# Fitting a nanobody to a bacterial DUF5659 protein

The nanobody covers a largely helical surface of its target, a bacterial DUF5659 domain-containing protein, along with an adjoining loop and residues near the N-terminus.

Target sequence: MERAKEFTTSDLYLTSAISILLKIKPDFIVKNNRTLFVFQVSNDLYQAMSDFNSGVAINAYDFSQMIKRMRSEMITRRDMKNNNGRH

Starting nanobody: QVQLVESGGGLVQPGGRLRLSCAASGFDLSKAAIQWYRQSPGTERELVAAIVIAYGFIDYGDSVKGRFTISRDNAKTTVYLEMNSLKPEDTATYYCSALALKKAYWGRGTQVTVSS

Predicted complex (target, then binder):
């Protein structure tokens, strides 16, 4: 039965919150010239998604820095794909 | 006060179908992750289905994928589990769980028995 299931999202804020709450990093994939964030499905993931949507407290500085990091990764990953295939 | 009440269990023949309901009160269903678990005597609880309503994410355990469907009705604060093509191995107590704000809430469970 057991295979890894994945949750994929383009939501920068959700991704940043999950990363902080679970102390993990997403994987990245590029589709249709957009970077998507990928997490392994788990009960902890369900909890983090629900906690964020329900207004759980997150350190404001940590959140702002995580958003900056994830945006940078998003751009870098997309640009790497474009360099490999377009120019 | 958060409360979850399951209903709709019963005795059914193999190949039959049932619809379970999880009536929720005391929280905003649209903000939570709702899960169905099941447990047979002598086994660990098994995730059957989950829905994270705000993000439209639905997941199923491999043993029920294609046979069971999770859905919701926010107007009635209810999450459903439609169970089709039931097998004897689906016999279990089914529990509804809600995840919100670092807590998990559980219902009391409803018994489903699939027997010829």
């Amino acid at each position: 039965m057991e295979r890894a299931k994945e949750f994929t999202t383009s939501d920068l804020y959700l991704t940043s919150a999950i990363s902080i709450l679970l102390k993990i990093k997403p994987d990245f994939i590029v589709k249709n010239n957009r970077t998507l964030f990928v997490f392994q499905v788990s009960n902890d993931l369900y909890q983090a998604m629900s906690d964020f949507n329900s207004g759980v407290a997150i350190n404001a500085y940590d959140f702002s820095q995580m958003i900056k990091r994830m945006r940078s990764e998003m751009i870098t990953r997309r640009d790497m794909k474009n360099n490999n295939g377009r120019h | 006060q958060v409360q979850l009440v399951e209903s709709g269990g019963g005795l059914v023949q193999p190949g039959g179908r049932l619809r379970l309901s999880c009536a929720a009160s005391g929280f905003d269903l649209s903000k939570a992750a709702i899960q169905w678990y099941r447990q047979s005597p002598g086994t660990e609880r098994e995730l059957v289905a989950a829905i994270v309503i705000a993000y439209g994410f639905i997941d199923y355990g491999d043993s029920v994928k294609g046979r069971f469907t999770i859905s919701r009705d926010n107007a009635k604060t209810t999450v459903y589990l439609e169970m089709n093509s039931l097998k004897p191995e689906d016999t279990a107590t089914y529990y509804c769980s809600a995840l919100a704000l670092k807590k998990a809430y559980w219902g009391r469970g409803t018994q489903v028995t699939v027997s010829s």

All structures and outcomes here are computed predictions; no affinity has been measured. Numbering runs sequentially along each chain, without an antibody scheme. Every substitution is in the nanobody, and each round is compared with the working design, the best so far.

## Round 1

How is predicted binding affected by F57I? It isn't, really. In CDR2, Phe57 rests against the target's Phe7, Val41 and Tyr46. Isoleucine trades Val41 for target Met49, suggesting that this hydrophobic patch does not require an aromatic partner. Phe57 stays.

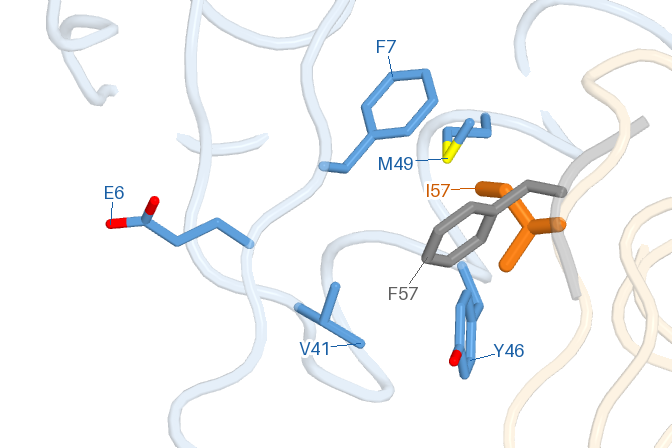
F57I beside target Phe7, Val41, Tyr46 and Met49, with the old side chain gray, the new orange and target residues blue. Dashes in these pictures mark polar contacts in a single prediction; the text goes by what most predictions agree on, which may be fewer bonds.

## Round 2

Could K103S cost the binder some grip? No, the modelled grip stays as before. This CDR3 position hydrogen-bonds to target Gln47 through a backbone contact that survives with serine. Lys103 stays.

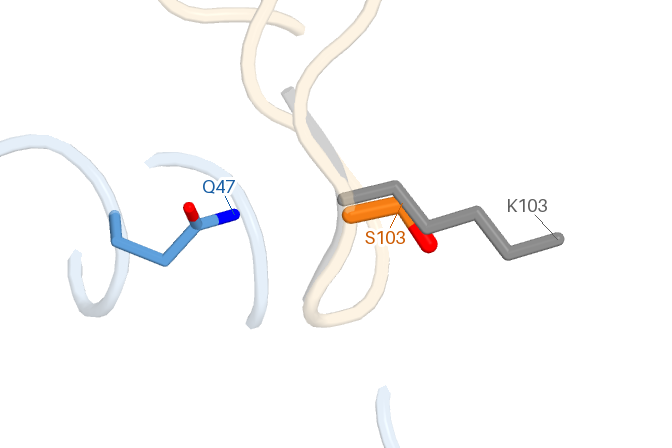
K103S beside target Gln47.

## Round 3

Which way does S30E/F57L move predicted binding? Neither way. CDR1 position 30 only grazes target Asn53, before and after. Leu57, like isoleucine, exchanges target Val41 for Met49 while keeping Phe7 and Tyr46. Neither substitution is kept.

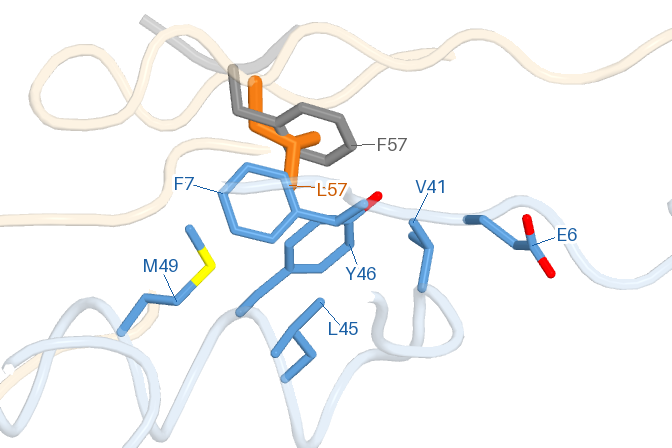
F57L near target Phe7, Val41, Tyr46 and Met49.

## Round 4

What does S30V do to computed binding? Very little. Valine makes no lasting target contact. Elsewhere, binder Tyr55 gains a hydrogen bond to target Asn53, while binder Lys31 loses a backbone bond to target Ser54. Ser30 stays.

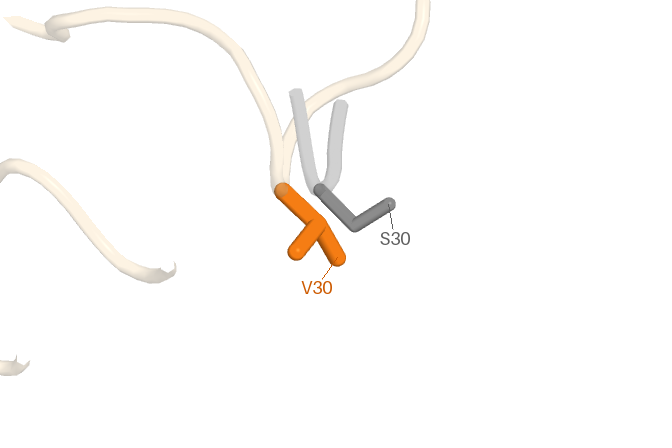
S30V, with no target residue close enough to draw.

## Round 5

Could Y55K/F57Y loosen the binder's hold? Yes, the predicted hold weakens. In CDR2, Tyr55 lies against target Leu14, Met49 and Asn53, while Phe57 covers its hydrophobic patch. The variant cannot be placed reliably, so its contacts offer no explanation and neither substitution can be singled out. Both are dropped.

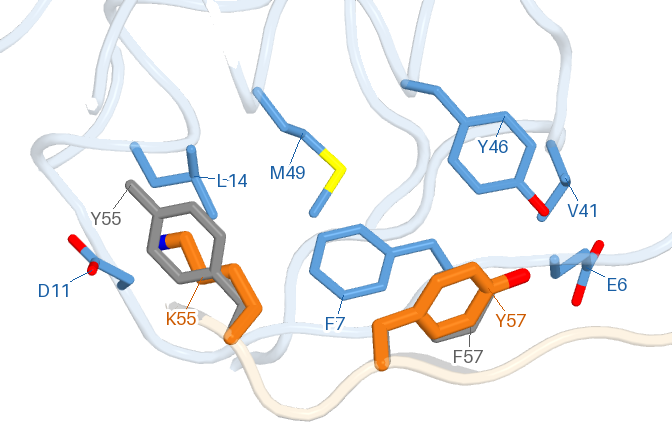
Y55K/F57Y laid onto the earlier design's pose, near target Phe7, Leu14, Tyr46 and Met49.

## Round 6

In which direction does A104S shift binding? No shift is predicted. Neither side chain at this CDR3 position steadily touches the target, which probably explains the indifference. Ala104 stays.

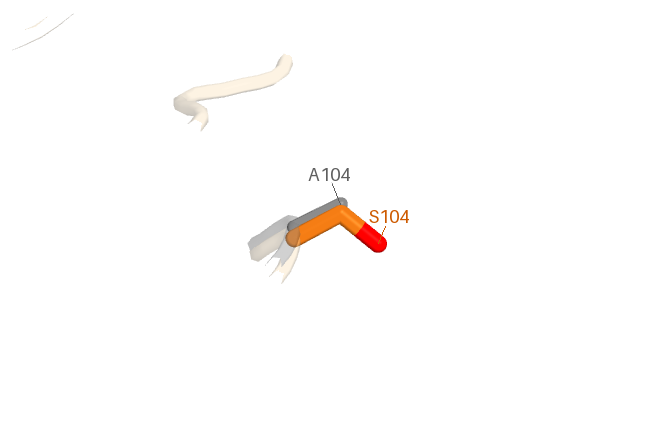
A104S, with no target residue within drawing range.

## Round 7

How does modelled binding respond to S30H/K102H? Hardly at all. His30 finds no steady partner. In CDR3, Lys102 has a backbone hydrogen bond to target Asp51 and touches Val56; histidine engages the same partners, apparently an even exchange. The working design is still the starting sequence.

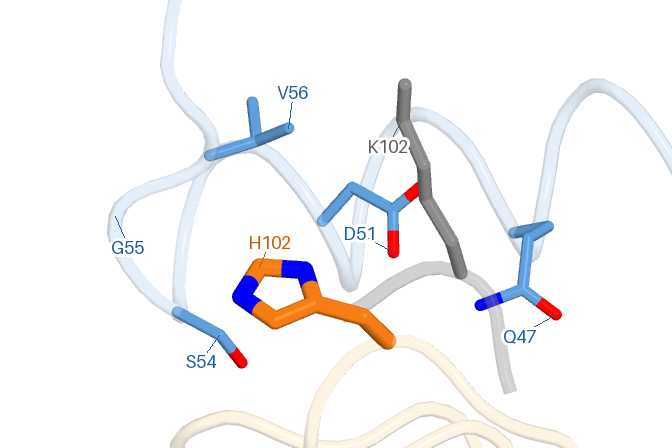
K102H near target Asp51 and Val56.

## Round 8

Could A100F/L101Y cost some grip? No, the predicted grip tightens. In CDR3, Ala100 only skims the target, whereas phenylalanine settles against target Ser54. Tyr101 keeps leucine's contacts with target Asp51 and Ser54, adds a backbone hydrogen bond to Ser54, and reaches Gly55 and Val56.

Broader coverage of this helix end and loop plausibly outweighs the backbone bonds lost by binder Lys31 and Ala33. Both substitutions enter the working design, their separate contributions unresolved.

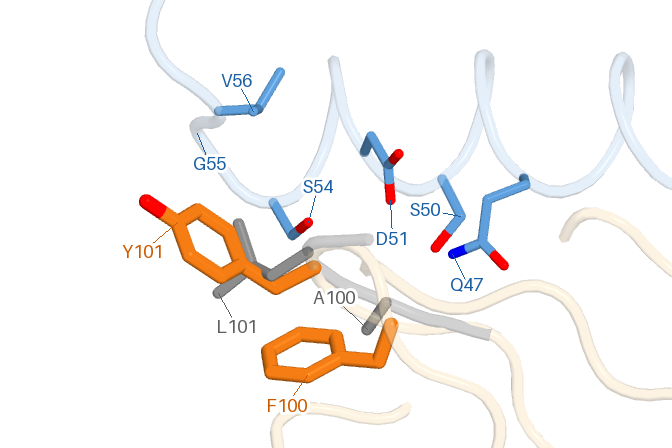
A100F/L101Y beside target Asp51, Ser54, Gly55 and Val56.

## Round 9

Which way does K31L/L99I take computed binding? Downward. In CDR1, Leu31 keeps target Ser54 but loses lysine's contact with Asn53 and backbone bond to Ser50. In CDR3, Ile99 loses leucine's contact with target Tyr46, perhaps because it branches closer to the backbone. Either loss could matter, and both substitutions are dropped.

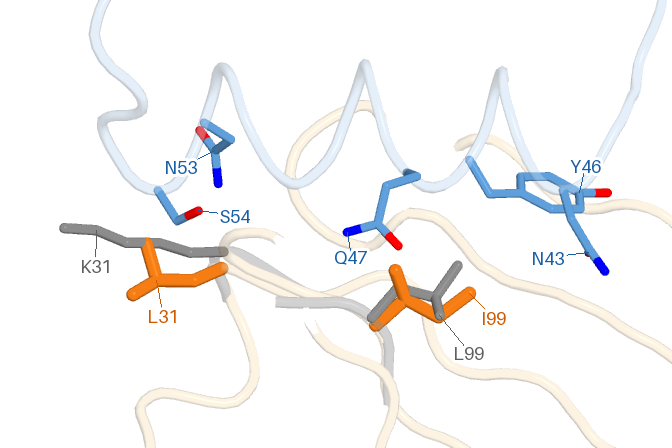
K31L/L99I near target Tyr46, Gln47, Asn53 and Ser54.

## Round 10

How is predicted binding affected by V52W/K103Y? Very negatively. In CDR2, Val52 fits against target Tyr46 and Met49, while binder Lys103 now just brushes target Gln47. Tryptophan may be too bulky for valine's space, but the variant has no dependable modelled placement to confirm this. Neither is kept.

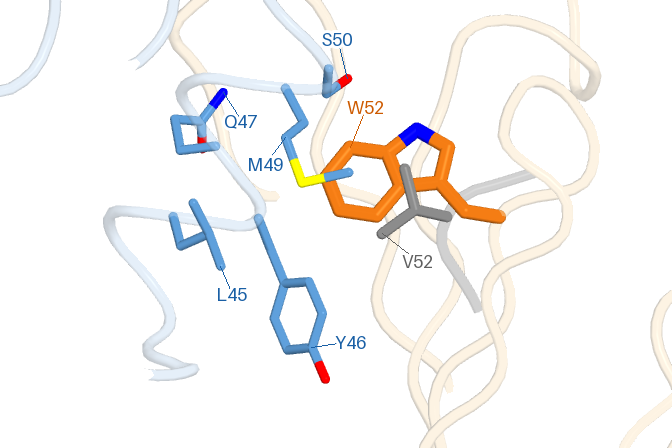
V52W near target Tyr46, Met49 and Ser50.

## Round 11

Might F57M weaken the hold? No, the computed hold is about the same. Flexible methionine preserves contact with target Phe7, Val41 and Tyr46 and adds Met49, yet the wider reach brings no clear benefit. Phe57 stays.

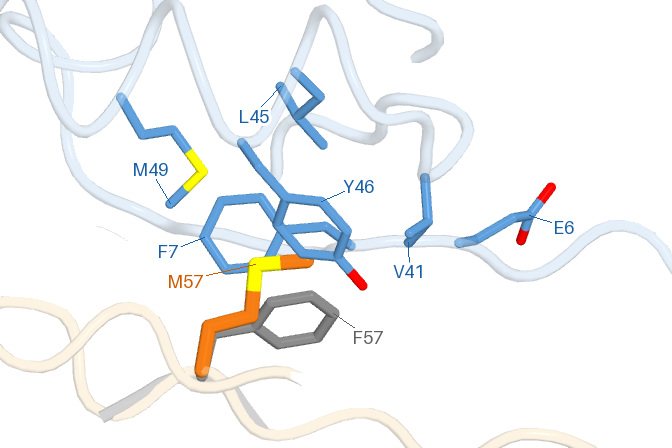
F57M among target Phe7, Val41, Tyr46 and Met49.

## Round 12

In which direction does F100L move binding? Downward, in the prediction. Leucine only skims target Ser54, where phenylalanine sits snugly. Binder Lys31 also loses that serine, and binder Tyr101 loses target Gly55. This lone substitution suggests that the ring supports its neighbours' contacts too, and Phe100 stays.

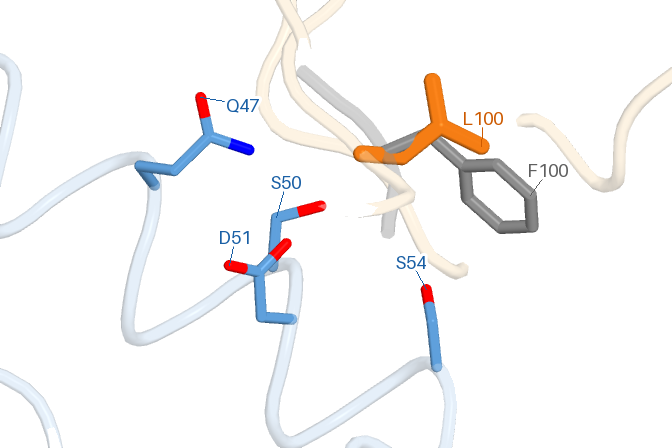
F100L near target Gln47, Ser50, Asp51 and Ser54.

## Round 13

How does Y55E affect modelled binding? Positively. Glutamate keeps target Leu14, gives up Met49, and turns tyrosine's simple contact with Asn53 into a hydrogen bond. That bond may outweigh the unfavorable approach to target Asp11, which is also negative, although backbone bonds shift elsewhere too. Glu55 joins the working design.

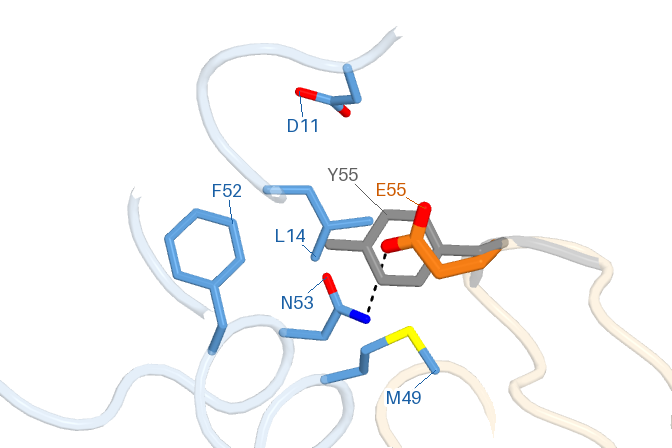
Y55E near target Asp11, Leu14, Met49 and Asn53.

## Round 14

Could A50G/F57M loosen the grip? No, it is predicted to tighten. In CDR2, Gly50 replaces alanine's contact with target Tyr46 with a backbone hydrogen bond. Met57 keeps phenylalanine's partners and adds target Leu45 and Met49. Binder Glu55 also reaches Met49 and no longer sits close to target Asp11.

Since F57M alone is neutral in an earlier background, removing alanine's methyl group may let the loop settle closer, but A50G is not tested alone. Both are carried forward.

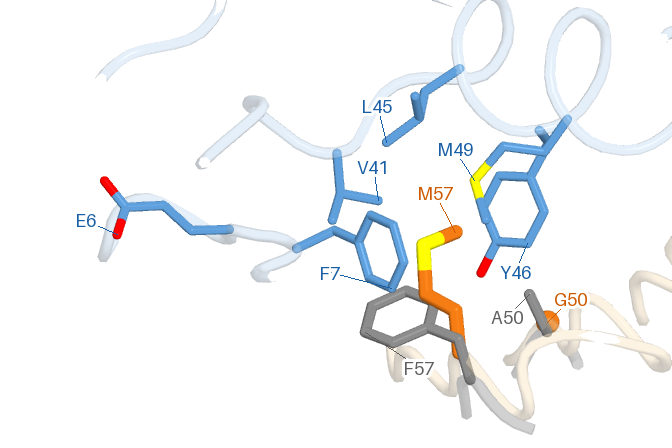
A50G/F57M beside target Phe7, Val41, Leu45, Tyr46 and Met49.

## Round 15

Which way does M57L/L99H send predicted binding? Sharply downward. Leu57 loses target Val41 and Leu45. His99 gains a hydrogen bond to target Asp51 but loses Tyr46 and the backbone bond to Ser50. The binder framework also releases target Lys5. Leu57 is tolerated in round 3, which casts suspicion on histidine without isolating it. Both are dropped.

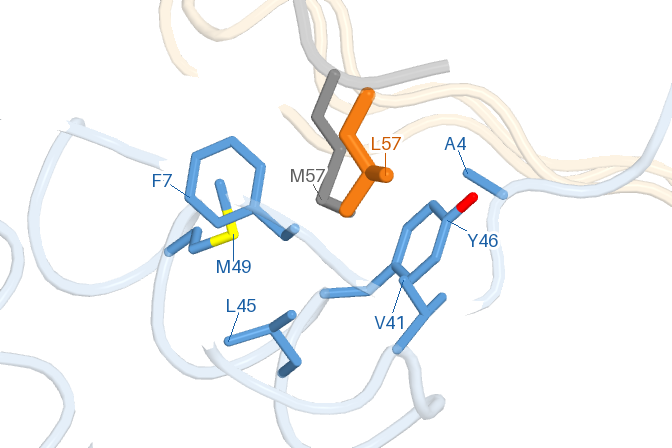
M57L near target Phe7, Val41, Leu45 and Tyr46.

## Round 16

What does D59L/F100Y do to computed binding? It weakens it greatly. In CDR2, Leu59 keeps aspartate's contact with target Val41 and adds Tyr46, while Tyr100 still meets target Ser54. Binder Tyr60 loses its backbone bond to target Lys5. Removing a negative charge near that lysine may hurt, but the contacts scarcely explain so large a drop. Neither is kept.

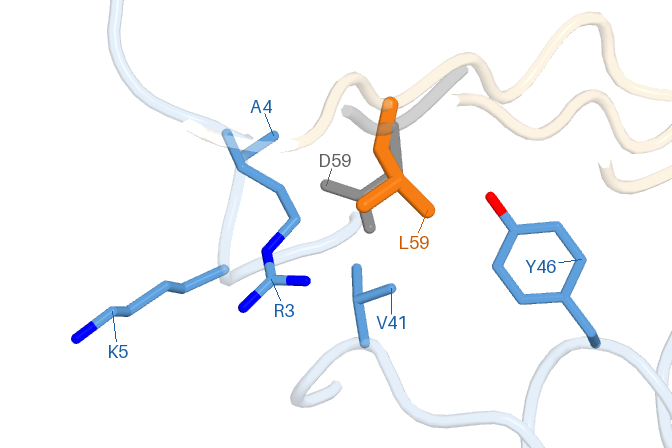
D59L near target Lys5, Val41 and Tyr46.

## Round 17

Could E55Y/M57F cost the binder some grip? Yes, the modelled grip loosens. Restoring the original rings removes position 55's hydrogen bond to target Asn53 and position 57's contact with target Leu45. Binder Gly50 also loses its bond to target Tyr46, suggesting that these CDR2 positions work together. Glu55 and Met57 stay.

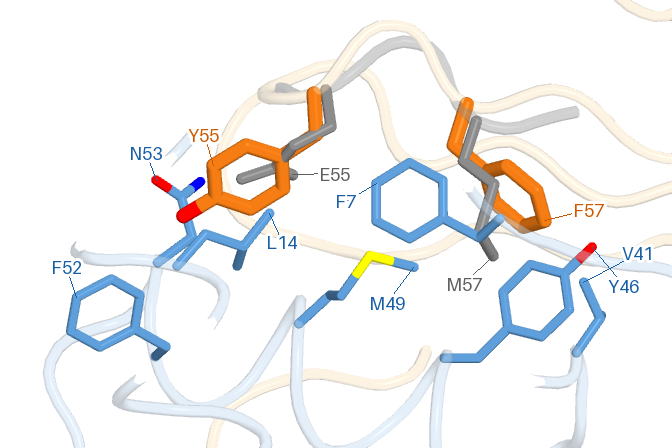
E55Y/M57F near target Phe7, Leu14, Tyr46 and Asn53.

## What this target wants

The best design carries A50G/Y55E/F57M/A100F/L101Y. It is predicted to bind far better than the start, with a confidently modelled interface.

Final nanobody: QVQLVESGGGLVQPGGRLRLSCAASGFDLSKAAIQWYRQSPGTERELVAGIVIAEGMIDYGDSVKGRFTISRDNAKTTVYLEMNSLKPEDTATYYCSALFYKKAYWGRGTQVTVSS

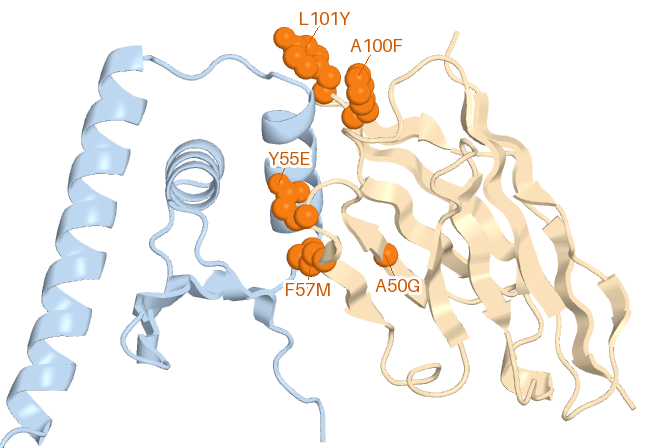
The final complex, with the target pale blue, the binder pale orange and side chains that differ from the start as orange spheres.

The predictions favor hydrophobic cover around target Tyr46 and Met49, supplied by binder Val52, Met57 and Leu99. Position 57 accepts several nonpolar side chains, with a gain when methionine accompanies Gly50. They also favor Glu55 as a hydrogen-bond partner for target Asn53, and aromatic Phe100 and Tyr101 over target Ser54 to Val56. Polar bonds from binder Gln35 and Tyr37 to target Asn43, and from binder Tyr60 and Asp62 to target Lys5, round out the interface, though these positions are never varied.

The substitutions tried at binder positions 30, 102 and 104 offer little. The predictions discourage replacing Phe100 with leucine. With less certainty, because the evidence comes from paired substitutions, they also argue against bulk at 52, lysine at 55, leucine at 31 or 59, and replacing Leu99 with a side chain that lets go of target Tyr46.